# Side-chain chemistry of a minibinder against a DUF1798 protein

How can a binder cover exposed hydrophobic side chains while accommodating the charged groups around them? That was the problem posed by this helix-and-loop site on a DUF1798 family protein from Bacillales. All structures and outcomes here came from a structural model, so they are plausible predictions that no experiment has checked.

Target sequence: MLDKIYMETLTVQLLQFTEKADKIYESVREEGKERDFYREVKPFVDEVDAVLKLWTPNMREWMKAEEFTHLFPQQIEQTANNLADVVVQAFFPKTSYKRFKSHIQSVRFILQNVLTEIQHKL

Starting 74-residue binder: PPREERRTETFTQDELRELLEALAGTRLDIDLDEDGDVVAFFARIDLPDEWFVYTAEVDPDAPTVDVDVLRAEN

In silico complex, binder last:
Amino acid sequence: MLDKIYMETLTVQLLQFTEKADKIYESVREEGKERDFYREVKPFVDEVDAVLKLWTPNMREWMKAEEFTHLFPQQIEQTANNLADVVVQAFFPKTSYKRFKSHIQSVRFILQNVLTEIQHKL
Amino acid sequence: PPREERRTETFTQDELRELLEALAGTRLDIDLDEDGDVVAFFARIDLPDEWFVYTAEVDPDAPTVDVDVLRAEN
Repeated sequence: MLDKIYMETLTVQLLQFTEKADKIYESVREEGKERDFYREVKPFVDEVDAVLKLWTPNMREWMKAEEFTHLFPQQIEQTANNLADVVVQAFFPKTSYKRFKSHIQSVRFILQNVLTEIQHKL
Repeated sequence: PPREERRTETFTQDELRELLEALAGTRLDIDLDEDGDVVAFFARIDLPDEWFVYTAEVDPDAPTVDVDVLRAEN
């Protein structure tokens, strides 16, 4: 059973993860310093993965049941994969600045659209 | 305590093609340029007791590619 407020909460969490990844990348790139894997990298990546495992299938099923005007189901899958990848890439100083920022902007754009449509359906 | 290893491995363009073919059954993200040449890729492979990352920024005109490899125990 779909809980629209719960989906709003998960979408807000994903946006917060997106902004956190962006800040991590800026710090990692500026400092050039490897982050402690088990204290910083894995806990964050695991947290993001856990929310995505809840959000993605529920969004897929919701979009089958109701029309989303400015979104297509393929965008949900692509955004979930992009976010999962980019939160790991944020910890690699060699990750291209232009490419990383482009991925963050794409993820942010879709997640904002998702959030807006969810809020209109409450 | 769990351990991780990070290394950089150097591949020729042909070896990179073979690596990407081997990774094709995983969650592999490849970026292409206008000509269809690989310019970046990222893969994370989750196993029960560990996970691996393979990632690189690729210059298609260079003879080799430096691929970052991470292996981590869960």

Each variant was built on the running best and compared with it. Mutations always refer to the binder.

## 1. R44F, D46Q

With R44F and D46Q, predicted affinity increased greatly. On binder strand 3, Arg44 had formed a salt bridge with target Asp49, whereas Phe44 lay against target Val88. Position 46 made no steady contact either way. Hydrophobic burial probably helped, though the pose also shifted and neither mutation was tested alone. This became the running best.

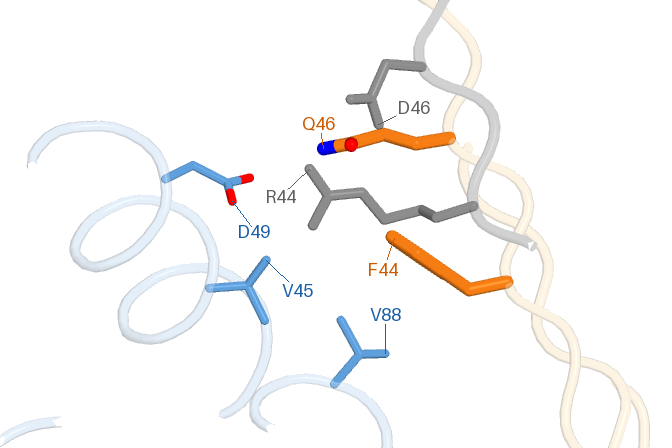
R44F and D46Q with target Val45, Asp49 and Val88, showing old side chains in gray, new ones in orange and target residues in blue. Only one of the repeated predictions is pictured each time, with dashes for its possible hydrogen bonds; only those that persist from model to model count as bonds in the text.

## 2. W51Y, E57Q

The W51Y and E57Q variant came out far behind in the prediction. On strand 4, Trp51 had covered target Phe37, Lys42 and Val45, while Glu57 rested against target Lys94. The variant could not be placed reliably, perhaps because tyrosine covers less surface than tryptophan.

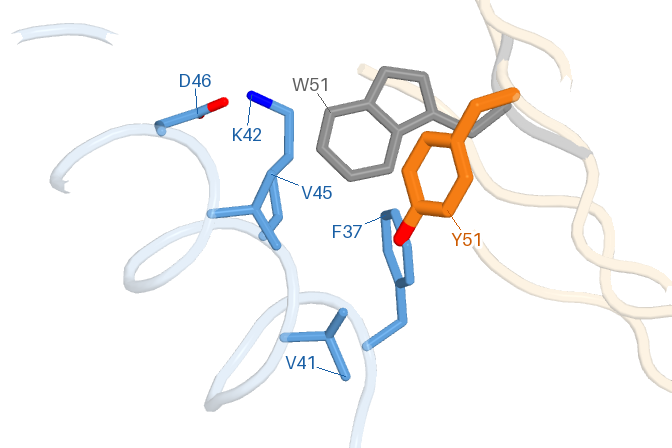
W51Y overlaid on the earlier pose, near target Phe37, Lys42 and Val45.

## 3. L70F, E73L, N74Q

Computed binding held about level with L70F, E73L and N74Q, so they were not kept. On strand 5, Phe70 touched target Phe37 and Phe92 as leucine had. Position 73 kept its hydrogen bond to target Tyr38, which used the binder's backbone. Terminal residue 74 exchanged a hydrogen bond with target Lys42 for packing.

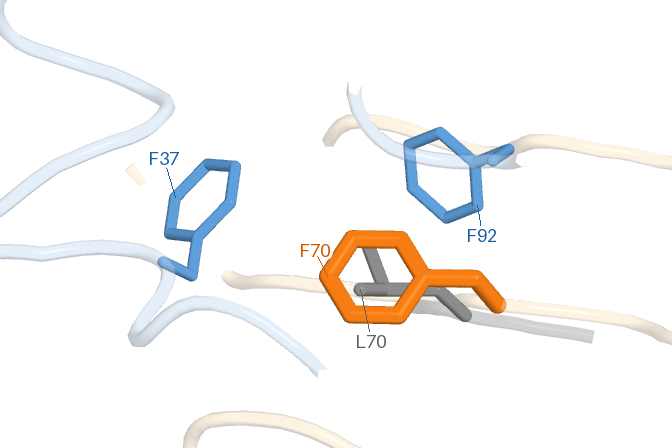
L70F beside target Phe37 and Phe92.

## 4. E4Q, R6P, V53I

Predicted affinity decreased with E4Q, R6P and V53I. On strand 1, Pro6 lost arginine's salt bridge to target Glu34 and hydrogen bond to the target's Arg35 backbone. Gln4 lost a hydrogen bond to target Phe37, while Ile53 still met target Phe92. Proline, which also disrupts strands, is a reasonable suspect.

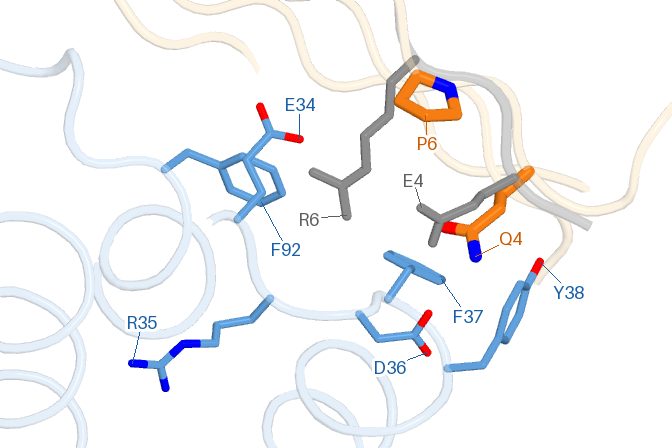
E4Q and R6P near target Glu34, Arg35, Phe37 and Tyr38.

## 5. D29E, D68T

D29E with D68T sent computed binding sharply down. Glu29 on strand 2 preserved the salt bridge to target Arg99, but Thr68 on strand 5 only grazed target Lys94, which aspartate had paired with. Losing that charge pair may have been costly, though contacts around binder Asp31 also rearranged.

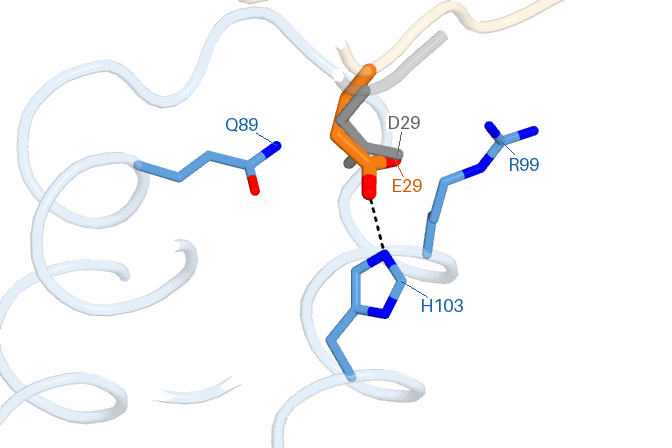
D29E among target Gln89, Arg99 and His103.

## 6. D31Y, D68E

Together, D31Y and D68E came out behind in the prediction. On strand 2, Asp31 had hydrogen-bonded to target Ser96; Tyr31 reached target His103 instead. Glu68 touched target Lys94 without a salt bridge, and binder Asp29 lost its bridge to target Arg99. The shorter aspartates may fit this polar region better.

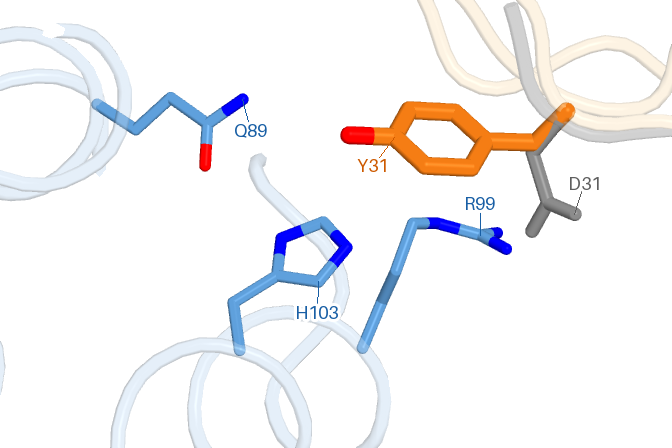
D31Y near target Arg99 and His103, with the old binder overlaid on the new pose.

## 7. E4R, F42M, A72L

Predicted affinity fell steeply with E4R, F42M and A72L, and no dependable complex emerged. Phe42 on binder strand 3 had spanned target Val88, Gln89 and Phe92, while Glu4 and Ala72 contacted target Phe37. Losing the ring or crowding position 72 could have contributed, as could the charge reversal.

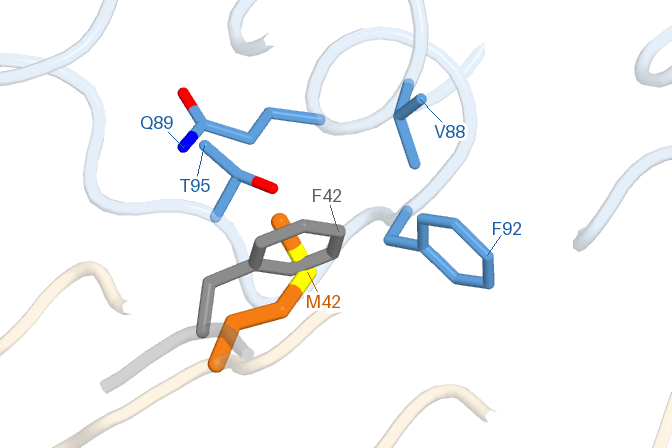
F42M with target Val88, Gln89 and Phe92.

## 8. D29Y, T55H

After D29Y and T55H, computed binding went far down. Tyr29 gained a hydrogen bond to target Asp85 but gave up the salt bridge to target Arg99. On strand 4, His55 lay against target Phe92 and Lys94 without threonine's hydrogen bond to the latter's backbone. Added bulk apparently did not repay the lost polar contacts.

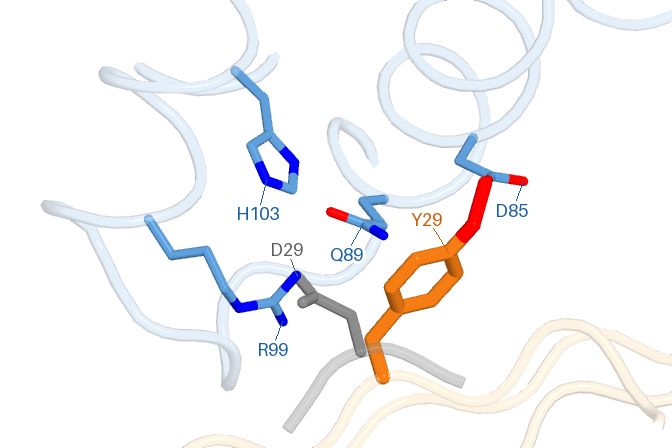
D29Y beside target Asp85 and Arg99.

## 9. R27M, I30W, L70V

R27M, I30W and L70V left the design far behind in the prediction, with no reliable placement. On strand 2, Arg27 had paired with target Asp85 and hydrogen-bonded to the target's Ala84 backbone, roles methionine cannot fill. Ile30's backbone bond to target Arg99 and Leu70's aromatic contacts may also have suffered.

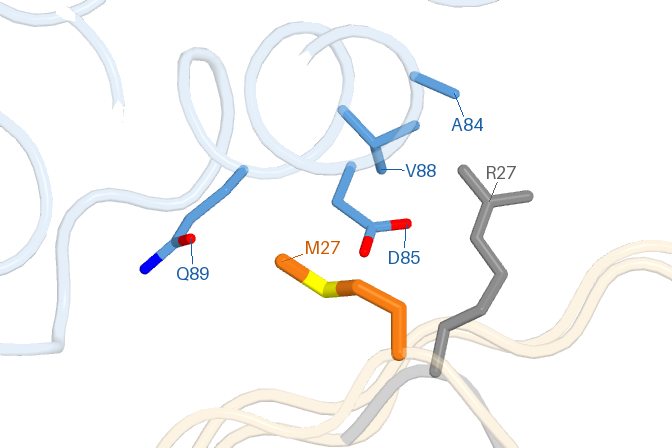
R27M near target Ala84 and Asp85.

## 10. R3M, E4L, I57 position: E57I

Computed binding went up with R3M, E4L and E57I, giving a new running best. Glu4 had sat near the similarly charged target Asp36; Leu4 removed that charge and settled against target Phe37, a plausible source of the gain. Met3 retained the backbone bond to target Tyr38, and Ile57 still touched target Lys94.

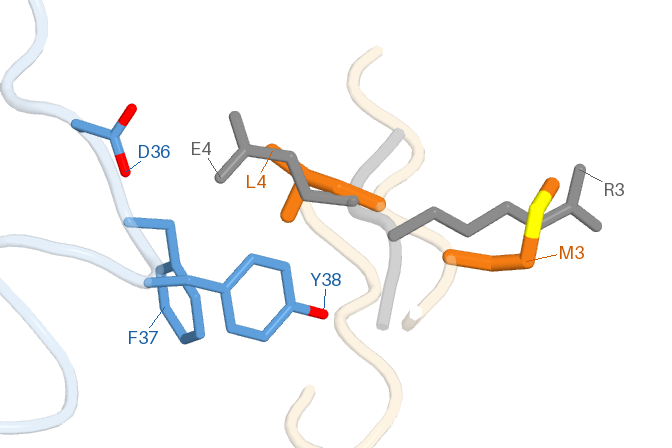
E4L and R3M with target Asp36, Phe37 and Tyr38.

## 11. M3R, F52I, I57E

The M3R, F52I and I57E variant came out ahead in the prediction and became the running best. Restored Arg3 and Glu57 kept their positions' contacts, and the retained Leu4 now also reached target Tyr38. Position 52 on strand 4 had no steady target contact before or after, so the contacts do not clearly explain the gain.

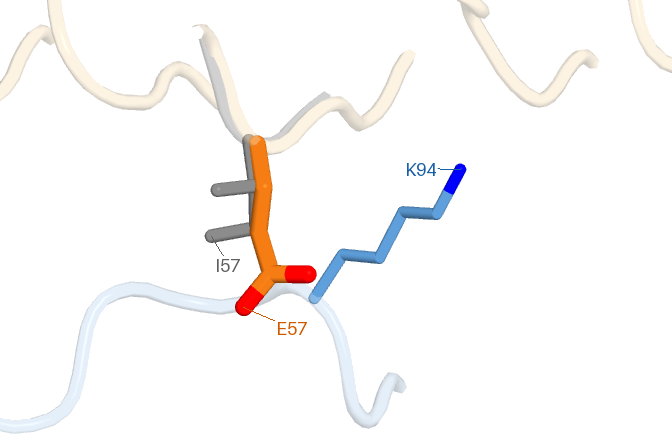
I57E beside target Lys94.

## 12. R27Y, V53M, D66Q

A large decrease in predicted affinity followed R27Y, V53M and D66Q, leaving the pose uncertain. Tyr27 removed the charge facing target Asp85, and Met53 put a longer chain where valine had met target Phe92; either could have hurt. Asp66 had only brushed target Lys94.

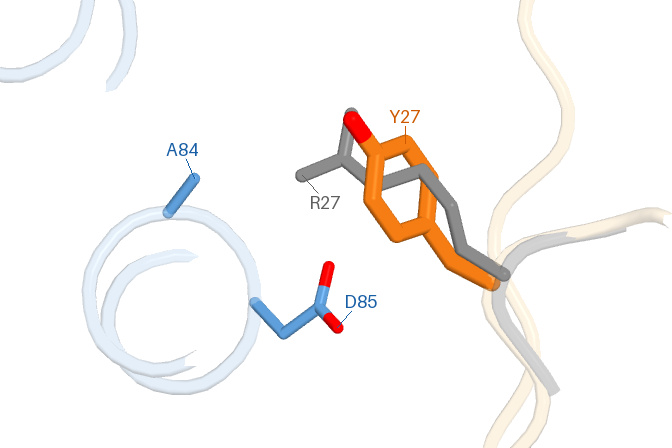
R27Y overlaid on the earlier pose, near target Ala84 and Asp85.

## 13. R6E, R27E, D31T

With R6E, R27E and D31T, computed binding dropped heavily and no convincing pose remained. The original residues had formed salt bridges with target Glu34, Asp85 and Lys98, respectively. The glutamates probably turned attraction into repulsion, while threonine offered lysine no opposite charge.

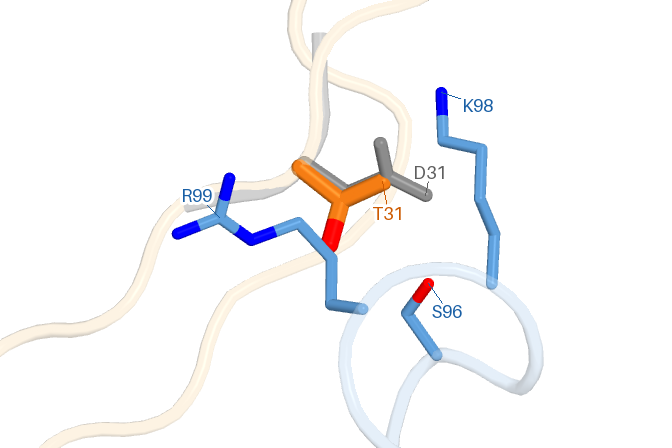
D31T overlaid on the earlier pose, near target Ser96, Lys98 and Arg99.

## 14. R27Y, A40T, T55Y

The prediction put R27Y, A40T and T55Y far behind, without a trustworthy complex. Target Asp85 again lost its arginine partner. Binder Ala40 and Thr55 had only skimmed the target loop around Lys94, but larger residues there may have lacked room.

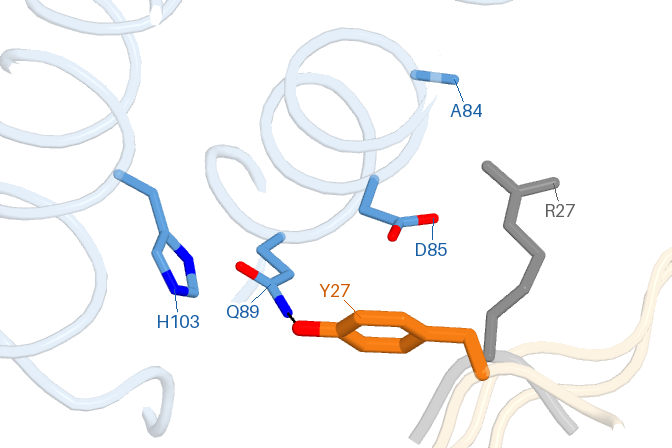
R27Y with target Ala84, Asp85, Gln89 and His103.

## 15. L4E, L47R, V53I

Predicted affinity was essentially unchanged by L4E, L47R and V53I, and the running best stayed. Glu4 kept contact with target Tyr38 but not Phe37, while binder Arg6 regained its bond to the target's Arg35 backbone. Ile53 still met target Phe92, and position 47 stayed off the interface. This cautions against crediting Leu4 alone for variant 10.

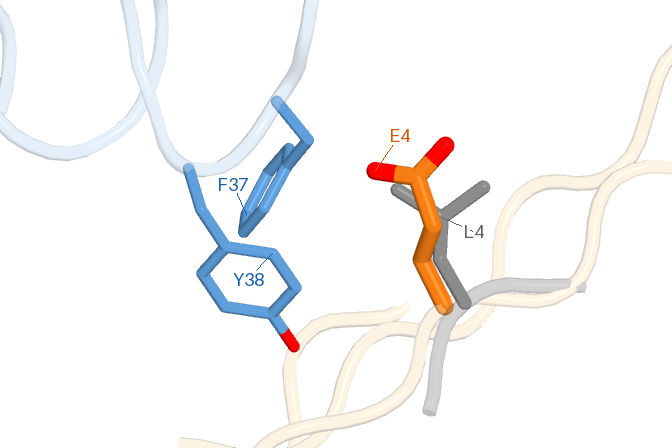
L4E beside target Phe37 and Tyr38.

## 16. D31F, L47R, A72L

D31F, L47R and A72L greatly lowered computed binding, and the binder found no reliable position. Phenylalanine cannot reproduce Asp31's polar bonds to target Ser96 and Lys98, and Leu72 may have crowded target Phe37. L47R seems less suspect, having appeared in the neutral variant 15.

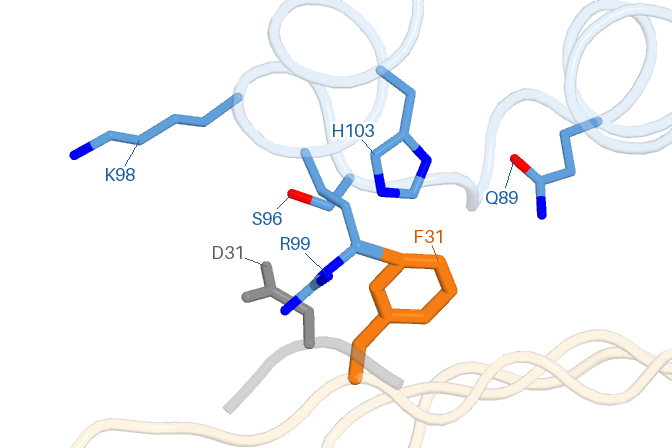
D31F among target Ser96, Lys98 and Arg99.

## What this target wants

Variant 11 was the overall best, far ahead of the start in the prediction. It carried E4L, R44F, D46Q and F52I.

Final sequence: PPRLERRTETFTQDELRELLEALAGTRLDIDLDEDGDVVAFFAFIQLPDEWIVYTAEVDPDAPTVDVDVLRAEN

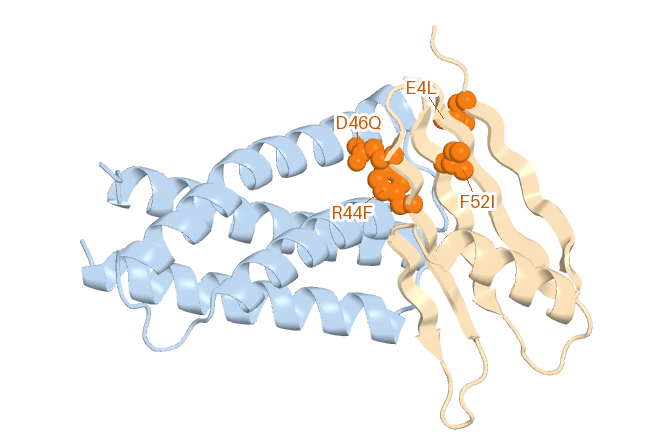
The final complex, with the target pale blue, the binder pale orange and side chains that differ from the start as orange spheres.

The predictions favor a hydrophobic sheet face. Binder aromatics Phe42 and Phe44 covered target Val88, while Trp51, Val53, Leu70 and a small Ala72 covered the patch around target Phe37 and Phe92. Phe70 and Ile53 appeared tolerable, as did leucine or glutamate at position 4.

Around that face, they favor complementary charges: binder Arg6 and Arg27 opposite target Glu34 and Asp85, and short aspartates at binder positions 29, 31 and 68 opposite target Arg99, Lys98 and Lys94. Because mutations came in groups, individual causes remain inferences. Still, the predictions argue against removing or reversing those charges, putting proline in strand 1, shrinking the aromatics at 42 and 51, or adding bulk at 29, 31, 55 and 72.